Interviewer: The target is a beta-hydroxyacyl-ACP dehydratase from Micromonosporaceae: MTFASPLATPVTLLHSDGASVAARVRLDHGDPAFTGHYPGFPVLPGVLAVEYAGAALRAARPEGAWELRGIGNARFRRPIRPGDVLTIDLDLTEAGDGLAVRAKLATEDGPAADLRLDYADGRA

The starting nanobody, numbered sequentially along its chain, is: QVQLQESGGGLVQAGGSLRLSCAVSGITISDYQLYWYRQAPGKQRELVAIIFQEDIPEYADSAKGRFTISRDNTKNTVYLQMDNLKPEDTAVYYCNAEQISVNYWGQGTQVTVSS

Predicted structure:
């Protein structure tokens, strides 16, 4: 059984090779991710930024059942807002029986988040 | 070992100003999103202001135009300048440092605005 994605909008995969992934998604003004976060200044919650990085990984590497094992670091440089086009660039490194991912998220205004994530393949 | 220490609260008359400080140790504030929250008696804690790592501030509607969040990374300190204070601003004010689901909270500082 698969867990339903909390993301309202799927990412579009732009490029994928063995070590690099590029994806994007347009965040609609009505996206439920912004409901209650926060009144008067809607911004994407940090946990959903992590979920978007995972969505890009799964789009690029659909053969794995990638499970987030840990978050090594997260920097949120600027707000990600309704209407933004979010670009997602991943650098992938094999790490034992898992995958180390450095995710860089950006909007039209520039870099928005830099995340270091560790995944395991749940089927392995 | 992570500590957030608020100061600068107190009693002030309506229309007055206060500057809150939050001195942080055990983490480097440039790595975190930084918040001010407040909680009045009998009410839920509410967000007042947030500052992102590129020093981009966001404010709750109740704070816009009156409050200014800022930080000094060299002093590892977060500030809230509060101007034109109103009785409804009376609350305990908390600073918060957040990275994903990890949160560190201060003990709070009381702000009381009398008419």
């Amino acid at each position: 059984m698969t867990f339903a994605s909390p993301l309202a909008t799927p990412v579009t995969l732009l490029h994928s090779d063995g070590a690099s992934v590029a994806a994007r998604v347009r965040l609609d003004h009505g996206d439920p991710a912004f409901t209650g976060h926060y009144p008067g200044f809607p911004v994407l919650p940090g946990v959903l930024a992590v979920e978007y990085a995972g969505a890009a990984l799964r789009a690029a590497r659909p053969e794995g059942a990638w499970e987030l094992r840990g978050i090594g670091n997260a920097r949120f440089r600027r707000p990600i807002r309704p209407g933004d086009v979010l670009t997602i660039d991943l650098d992938l490194t094999e790490a034992g029986d898992g995958l180390a991912v450095r995710a860089k998220l950006a909007t039209e205004d520039g870099p928005a988040a830099d995340l270091r994530l560790d995944y395991a393949d749940g089927r392995a | 070992q992570v500590q957030l220490q608020e100061s600068g609260g107190g009693l002030v008359q309506a229309g007055g100003s206060l500057r809150l400080s939050c001195a942080v140790s055990g983490i480097t504030i440039s790595d975190y999103q930084l918040y001010w929250y407040r909680q009045a008696p009998g009410k839920q804690r509410e967000l007042v202001a947030i500052i992102f790592q590129e020093d981009i501030p966001e404010y709750a509607d109740s704070a816009k135009g009156r409050f200014t969040i800022s930080r000094d990374n060299t002093k590892n300190t977060v500030y809230l300048q509060m101007d034109n204070l109103k009785p409804e601003d009376t609350a305990v004010y908390y600073c918060n440092a957040e990275q994903i689901s990890v949160n560190y909270w201060g003990q709070g500082t009381q702000v009381t605005v009398s008419s």

Designer: Every structure and outcome here comes from computation rather than measurement.

Interviewer: Relative to the starting design, would p.Gln53Thr in CDR2 be expected to raise or lower binding?

Designer: Raise it, most likely, so it enters the baseline. Like glutamine, threonine lies against the target's Arg75 and Phe76 and hydrogen-bonds to the Phe76 backbone. The binder's Ile50 also gains contact with target Tyr38. A compact, beta-branched residue may suit pairing with this strand, though the contacts hardly explain the gain.

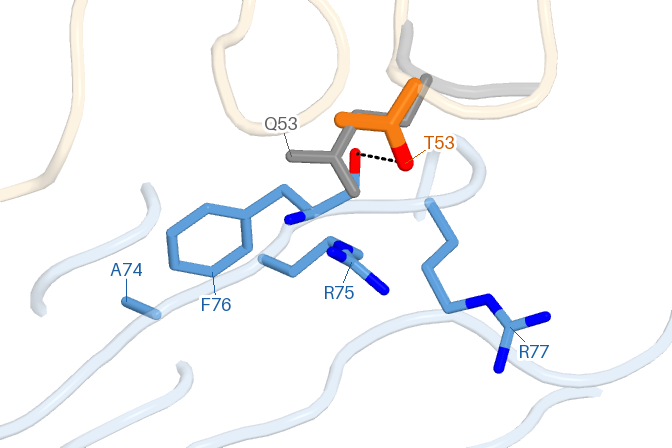
p.Gln53Thr beside target Arg75 and Phe76, with the old side chain gray, the new one orange and target residues blue. Dashes in these pictures mark polar contacts in a single prediction; the text goes by what most predictions agree on, which may be fewer bonds.

Interviewer: Does p.Ile100Thr in CDR3 compromise predicted recognition of the target?

Designer: Yes, severely. Isoleucine reaches the target's Gly46, Ile71, Ala74 and Phe76, while threonine keeps only Ile71. This patch is nonpolar, and probably offers a hydroxyl little to make up for the water it must shed.

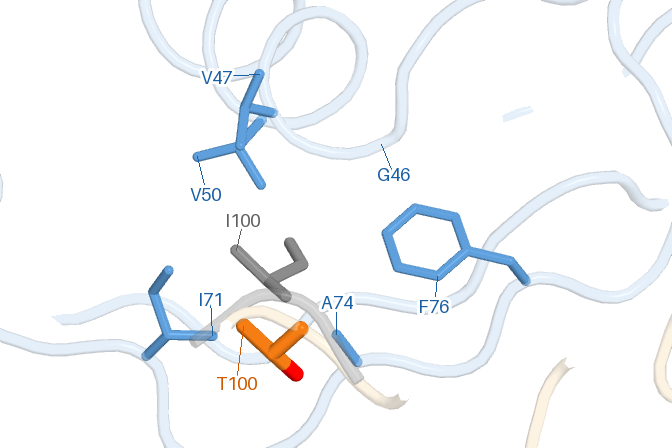
p.Ile100Thr near target Ile71, Ala74 and Phe76.

Interviewer: Is the p.Ile100Val variant predicted to be better, worse or the same as the baseline?

Designer: About the same, so isoleucine stays. Valine keeps target Phe76 and trades the other contacts for the helix residues Val47 and Val50. It has nearly threonine's shape, which suggests that polarity, more than size, caused the previous loss.

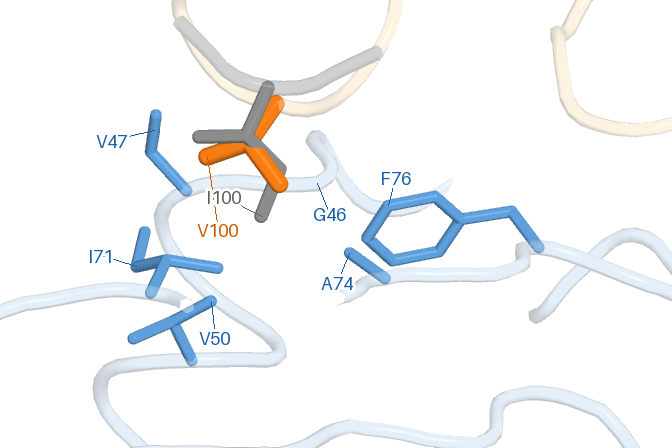
p.Ile100Val near target Val47, Val50 and Phe76.

Interviewer: Does p.Glu54Tyr/p.Gln99Trp/p.Ile100Val reduce the binder's modelled affinity?

Designer: Yes, it does, and the set is dropped. In CDR2, Tyr54 keeps the backbone hydrogen bond to target Arg77 but loses glutamate's salt bridge to it and the contact with Arg78. In CDR3, Gln99 only grazed the target, whereas tryptophan lies along its Ile71, Asn73 and Ala74 and hydrogen-bonds to the Ala74 backbone. Val100 meets target Val47, Ile71 and Phe76. Valine alone was neutral, so suspicion falls on the other edits, but they cannot be separated.

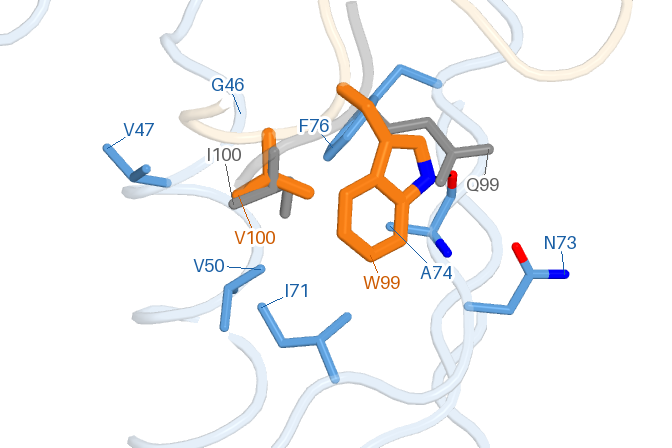
p.Gln99Trp and p.Ile100Val near target Ile71, Asn73, Ala74 and Phe76.

Interviewer: Does predicted binding rise after p.Ile56Ser in CDR2?

Designer: No, it falls. Isoleucine rests against Arg78 and Pro79 in a target loop, and serine only skims that loop. The proline ring and the carbon stretch of the arginine probably need a larger nonpolar partner.

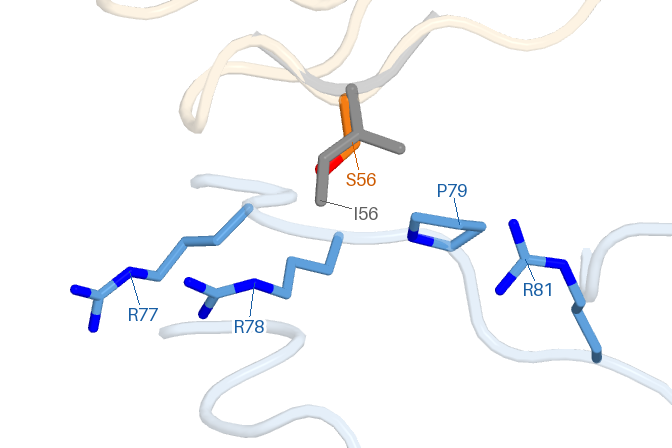
p.Ile56Ser beside target Arg77, Arg78 and Pro79.

Interviewer: If the CDR1 variant p.Tyr35Pro were built, would it beat the baseline?

Designer: Probably not; they would be about even, so tyrosine stays. It only brushes target Tyr38 here, and proline makes no lasting contact. The binder's Ile50 loses Tyr38 too, so these contacts seem to contribute little.

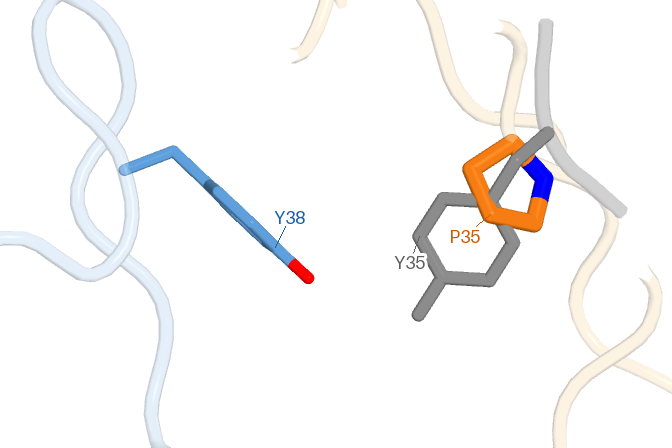
p.Tyr35Pro near target Tyr38.

Interviewer: Would p.Glu54Asn/p.Glu58Thr/p.Ile100Arg be expected to raise or lower binding?

Designer: Lower it sharply, most likely. The binder cannot be placed reliably, so there are no new contacts to read. The edits remove Glu54's salt bridge to target Arg77 and Glu58's to target Arg81, and put a charge where Ile100 met the nonpolar patch. Any of these could hurt, and none can be singled out.

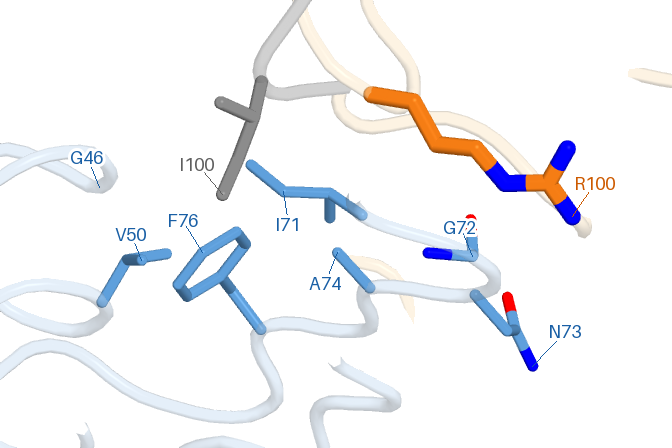
p.Ile100Arg with target Ile71, Ala74 and Phe76.

Interviewer: Does p.Glu54Asp compromise predicted recognition?

Designer: No, recognition improves, and the edit joins the baseline. Aspartate keeps both the backbone hydrogen bond and the salt bridge with target Arg77, though it gives up Arg78. The shorter side chain may hold the same charge pair while losing less freedom of movement.

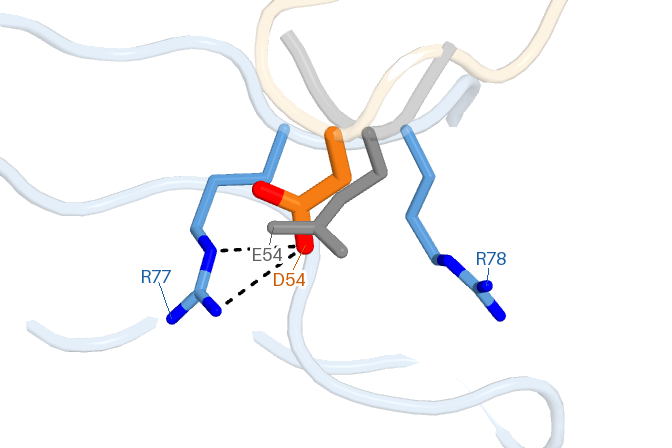
p.Glu54Asp beside target Arg77 and Arg78.

Interviewer: Is p.Ile100Leu predicted to be better, worse or the same?

Designer: About the same, and it is not kept. Leucine retains isoleucine's contacts with target Ile71, Ala74 and Phe76 and adds Gly46, Val47 and Val50. The patch appears to accept several aliphatic shapes without rewarding wider reach.

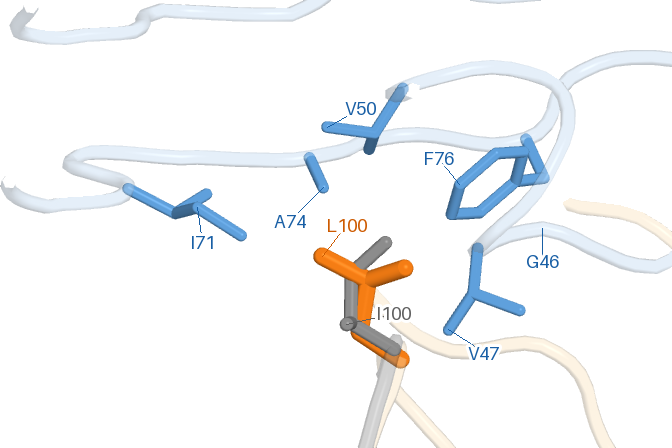
p.Ile100Leu among target Val47, Val50, Ile71 and Phe76.

Interviewer: Does p.Gln33Ile in CDR1 reduce modelled affinity?

Designer: No, it leaves it about as is, so glutamine remains. Both side chains lean on target Phe76, and a more hydrophobic neighbor for that ring brings no evident benefit.

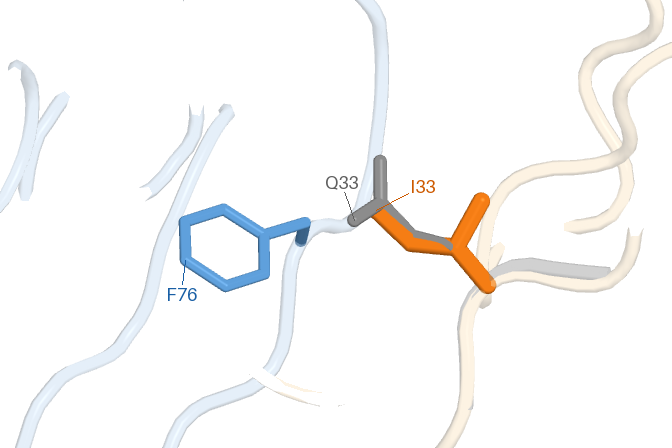
p.Gln33Ile beside target Phe76.

Interviewer: Does predicted binding rise after p.Thr53Asp?

Designer: No, it falls steeply. Aspartate keeps the backbone pairing with target Phe76, touches Arg77 and forms a salt bridge with Arg75. However, threonine's additional hydrogen bond to the Phe76 backbone goes, as does the binder's existing bridge from Asp31 to Arg75. Elsewhere, binder Glu58 loses target Pro79, while Ile100 gains target Gly46 and Val50. The new acid may simply displace Asp31, and unlike glutamine or threonine, its side chain cannot donate a hydrogen bond.

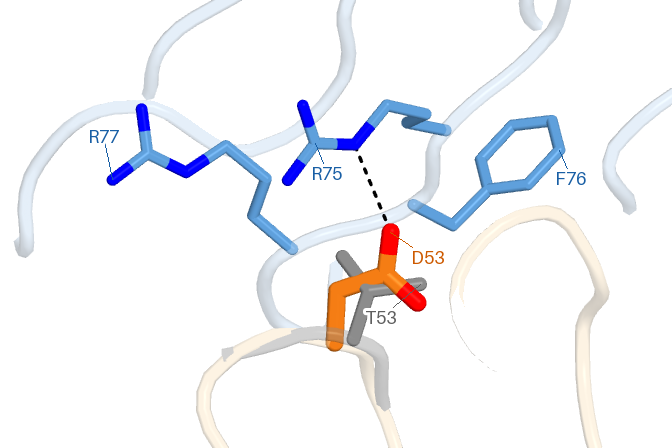
p.Thr53Asp beside target Arg75, Phe76 and Arg77.

Interviewer: Would p.Tyr59Leu in CDR2, if built, beat the baseline?

Designer: Probably not; they would be level, and tyrosine stays. Either residue makes only glancing contact with target Phe41, so the position seems peripheral.

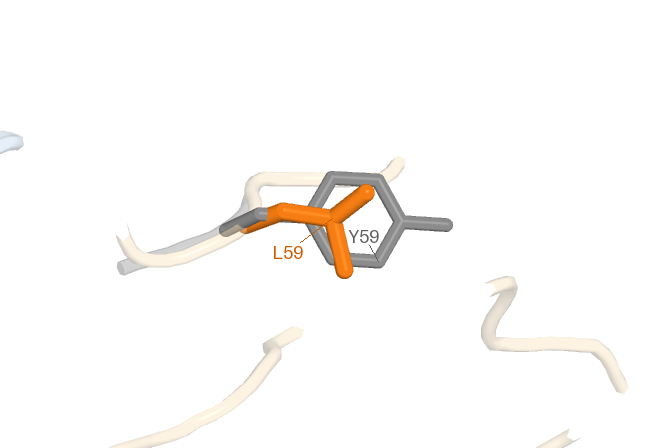
p.Tyr59Leu, with no target residue close enough to draw.

Interviewer: Would p.Tyr35Lys/p.Ile100Val/p.Ser101Leu be expected to raise or lower binding?

Designer: Raise it, most likely, and all three enter the baseline. Lys35 hydrogen-bonds to target Tyr38, where tyrosine simply rested against it. Val100 exchanges target Ala74 for Val47 and Val50, keeping Ile71 and Phe76. In CDR3, Ser101 had no lasting contact, but leucine reaches target Ile71. Meanwhile, binder Ile50 loses Tyr38, and Thr53 loses its additional bond to the Phe76 backbone. Valine was neutral on an earlier baseline, so the new hydrogen bond or the wider nonpolar cover may be responsible, but neither is isolated.

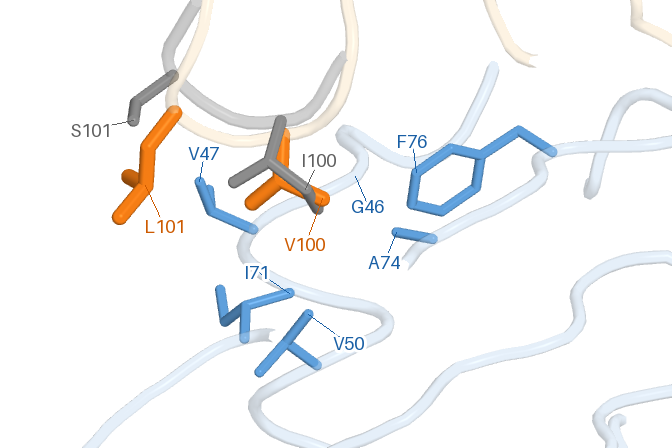
p.Ile100Val and p.Ser101Leu near target Val47, Val50, Ile71 and Phe76.

Interviewer: Does p.Ile29Val in CDR1 compromise predicted recognition?

Designer: No, it is essentially unaffected, and isoleucine stays. Neither residue engages the target consistently.

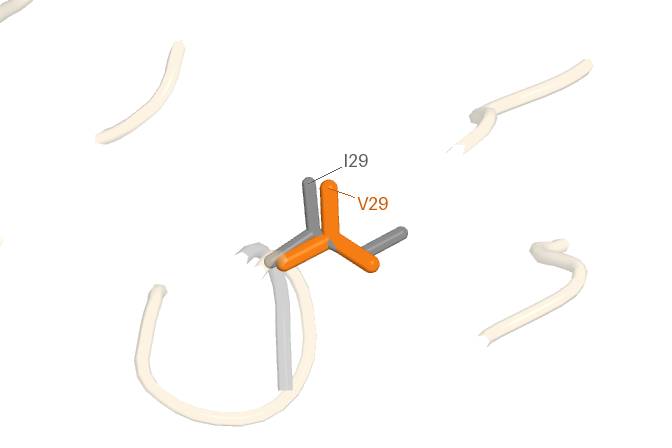
p.Ile29Val, with no target residue near enough to show.

Interviewer: Is p.Thr28Ser in CDR1 predicted to be better, worse or the same?

Designer: Much the same, so it is left out. Neither side chain holds onto the target. The binder's Leu101 loses target Ile71 at no evident cost, which cautions against crediting that contact with the earlier gain.

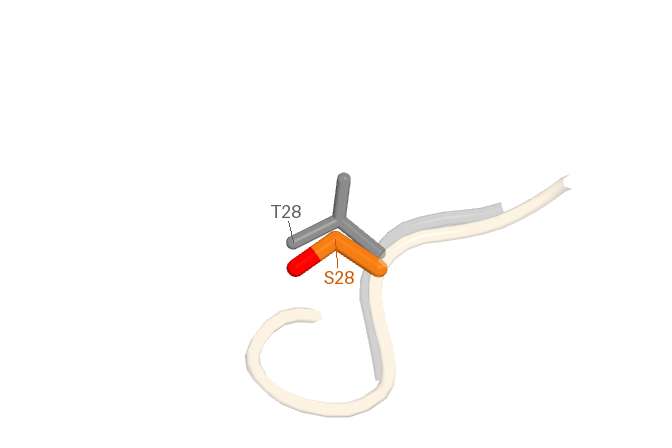
p.Thr28Ser, with no target residue within drawing range.

Interviewer: Does p.Leu34Met in CDR1 reduce modelled affinity?

Designer: No, it stays about level, and leucine remains. Neither residue makes persistent contact with the target. Binder Thr53 regains its additional bond to the target's Phe76 backbone without benefit, so that bond alone is unlikely to explain why Asp53 fared badly.

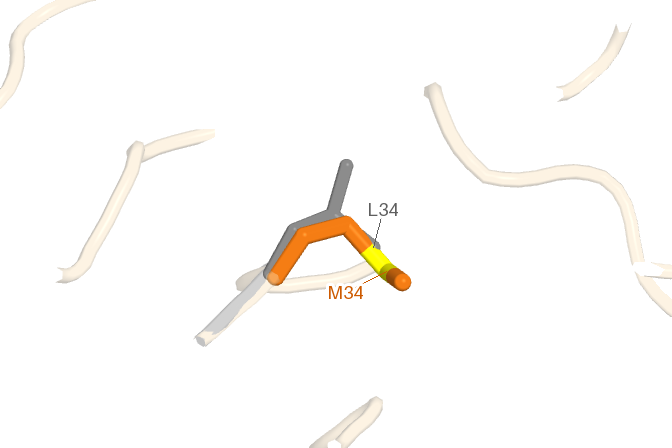
p.Leu34Met, with no target residue close enough to appear.

Interviewer: Which design is best overall?

Designer: The one carrying p.Tyr35Lys/p.Gln53Thr/p.Glu54Asp/p.Ile100Val/p.Ser101Leu. It is predicted to bind far better than the start, and its interface is modelled with confidence. Its sequence is: QVQLQESGGGLVQAGGSLRLSCAVSGITISDYQLKWYRQAPGKQRELVAIIFTDDIPEYADSAKGRFTISRDNTKNTVYLQMDNLKPEDTAVYYCNAEQVLVNYWGQGTQVTVSS

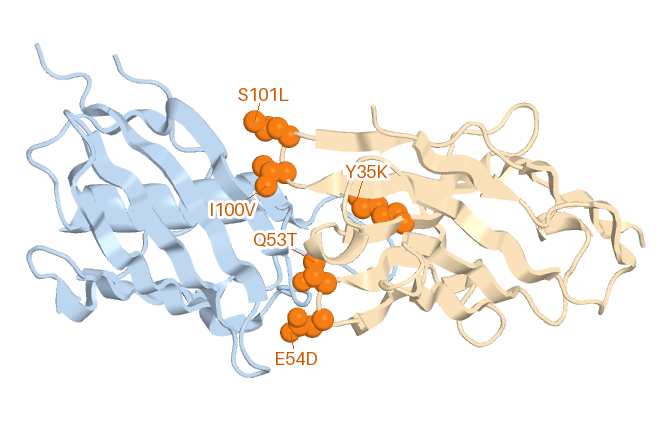
The final complex, with the target pale blue, the binder pale orange and the side chains that differ from the start as orange spheres.

Interviewer: What does this target want from a binder?

Designer: The predictions favor a CDR2 that pairs with the target backbone at Phe76 and Arg77, using a small neutral threonine at binder position 53 and a short acid at 54. Position 56 favors nonpolar bulk against target Arg78 and Pro79. Position 100 needs an aliphatic residue for the patch around target Val47, Val50, Ile71 and Phe76, with valine, isoleucine and leucine performing alike. Lys35 and Leu101 are supported only as part of a set.

The binder's Phe52 covers target Phe76 through Pro79, framework Leu47 meets target Tyr38 and Phe41, and Asp31 and Glu58 pair with target Arg75 and Arg81, although no step tests these individually.

The predictions argue against a polar residue at binder position 100, a small polar one at 56 and an acid at 53, even one that makes a salt bridge. The edits tried at 28, 29, 33, 34 and 59 make little difference, and added contacts alone do not guarantee better predicted binding.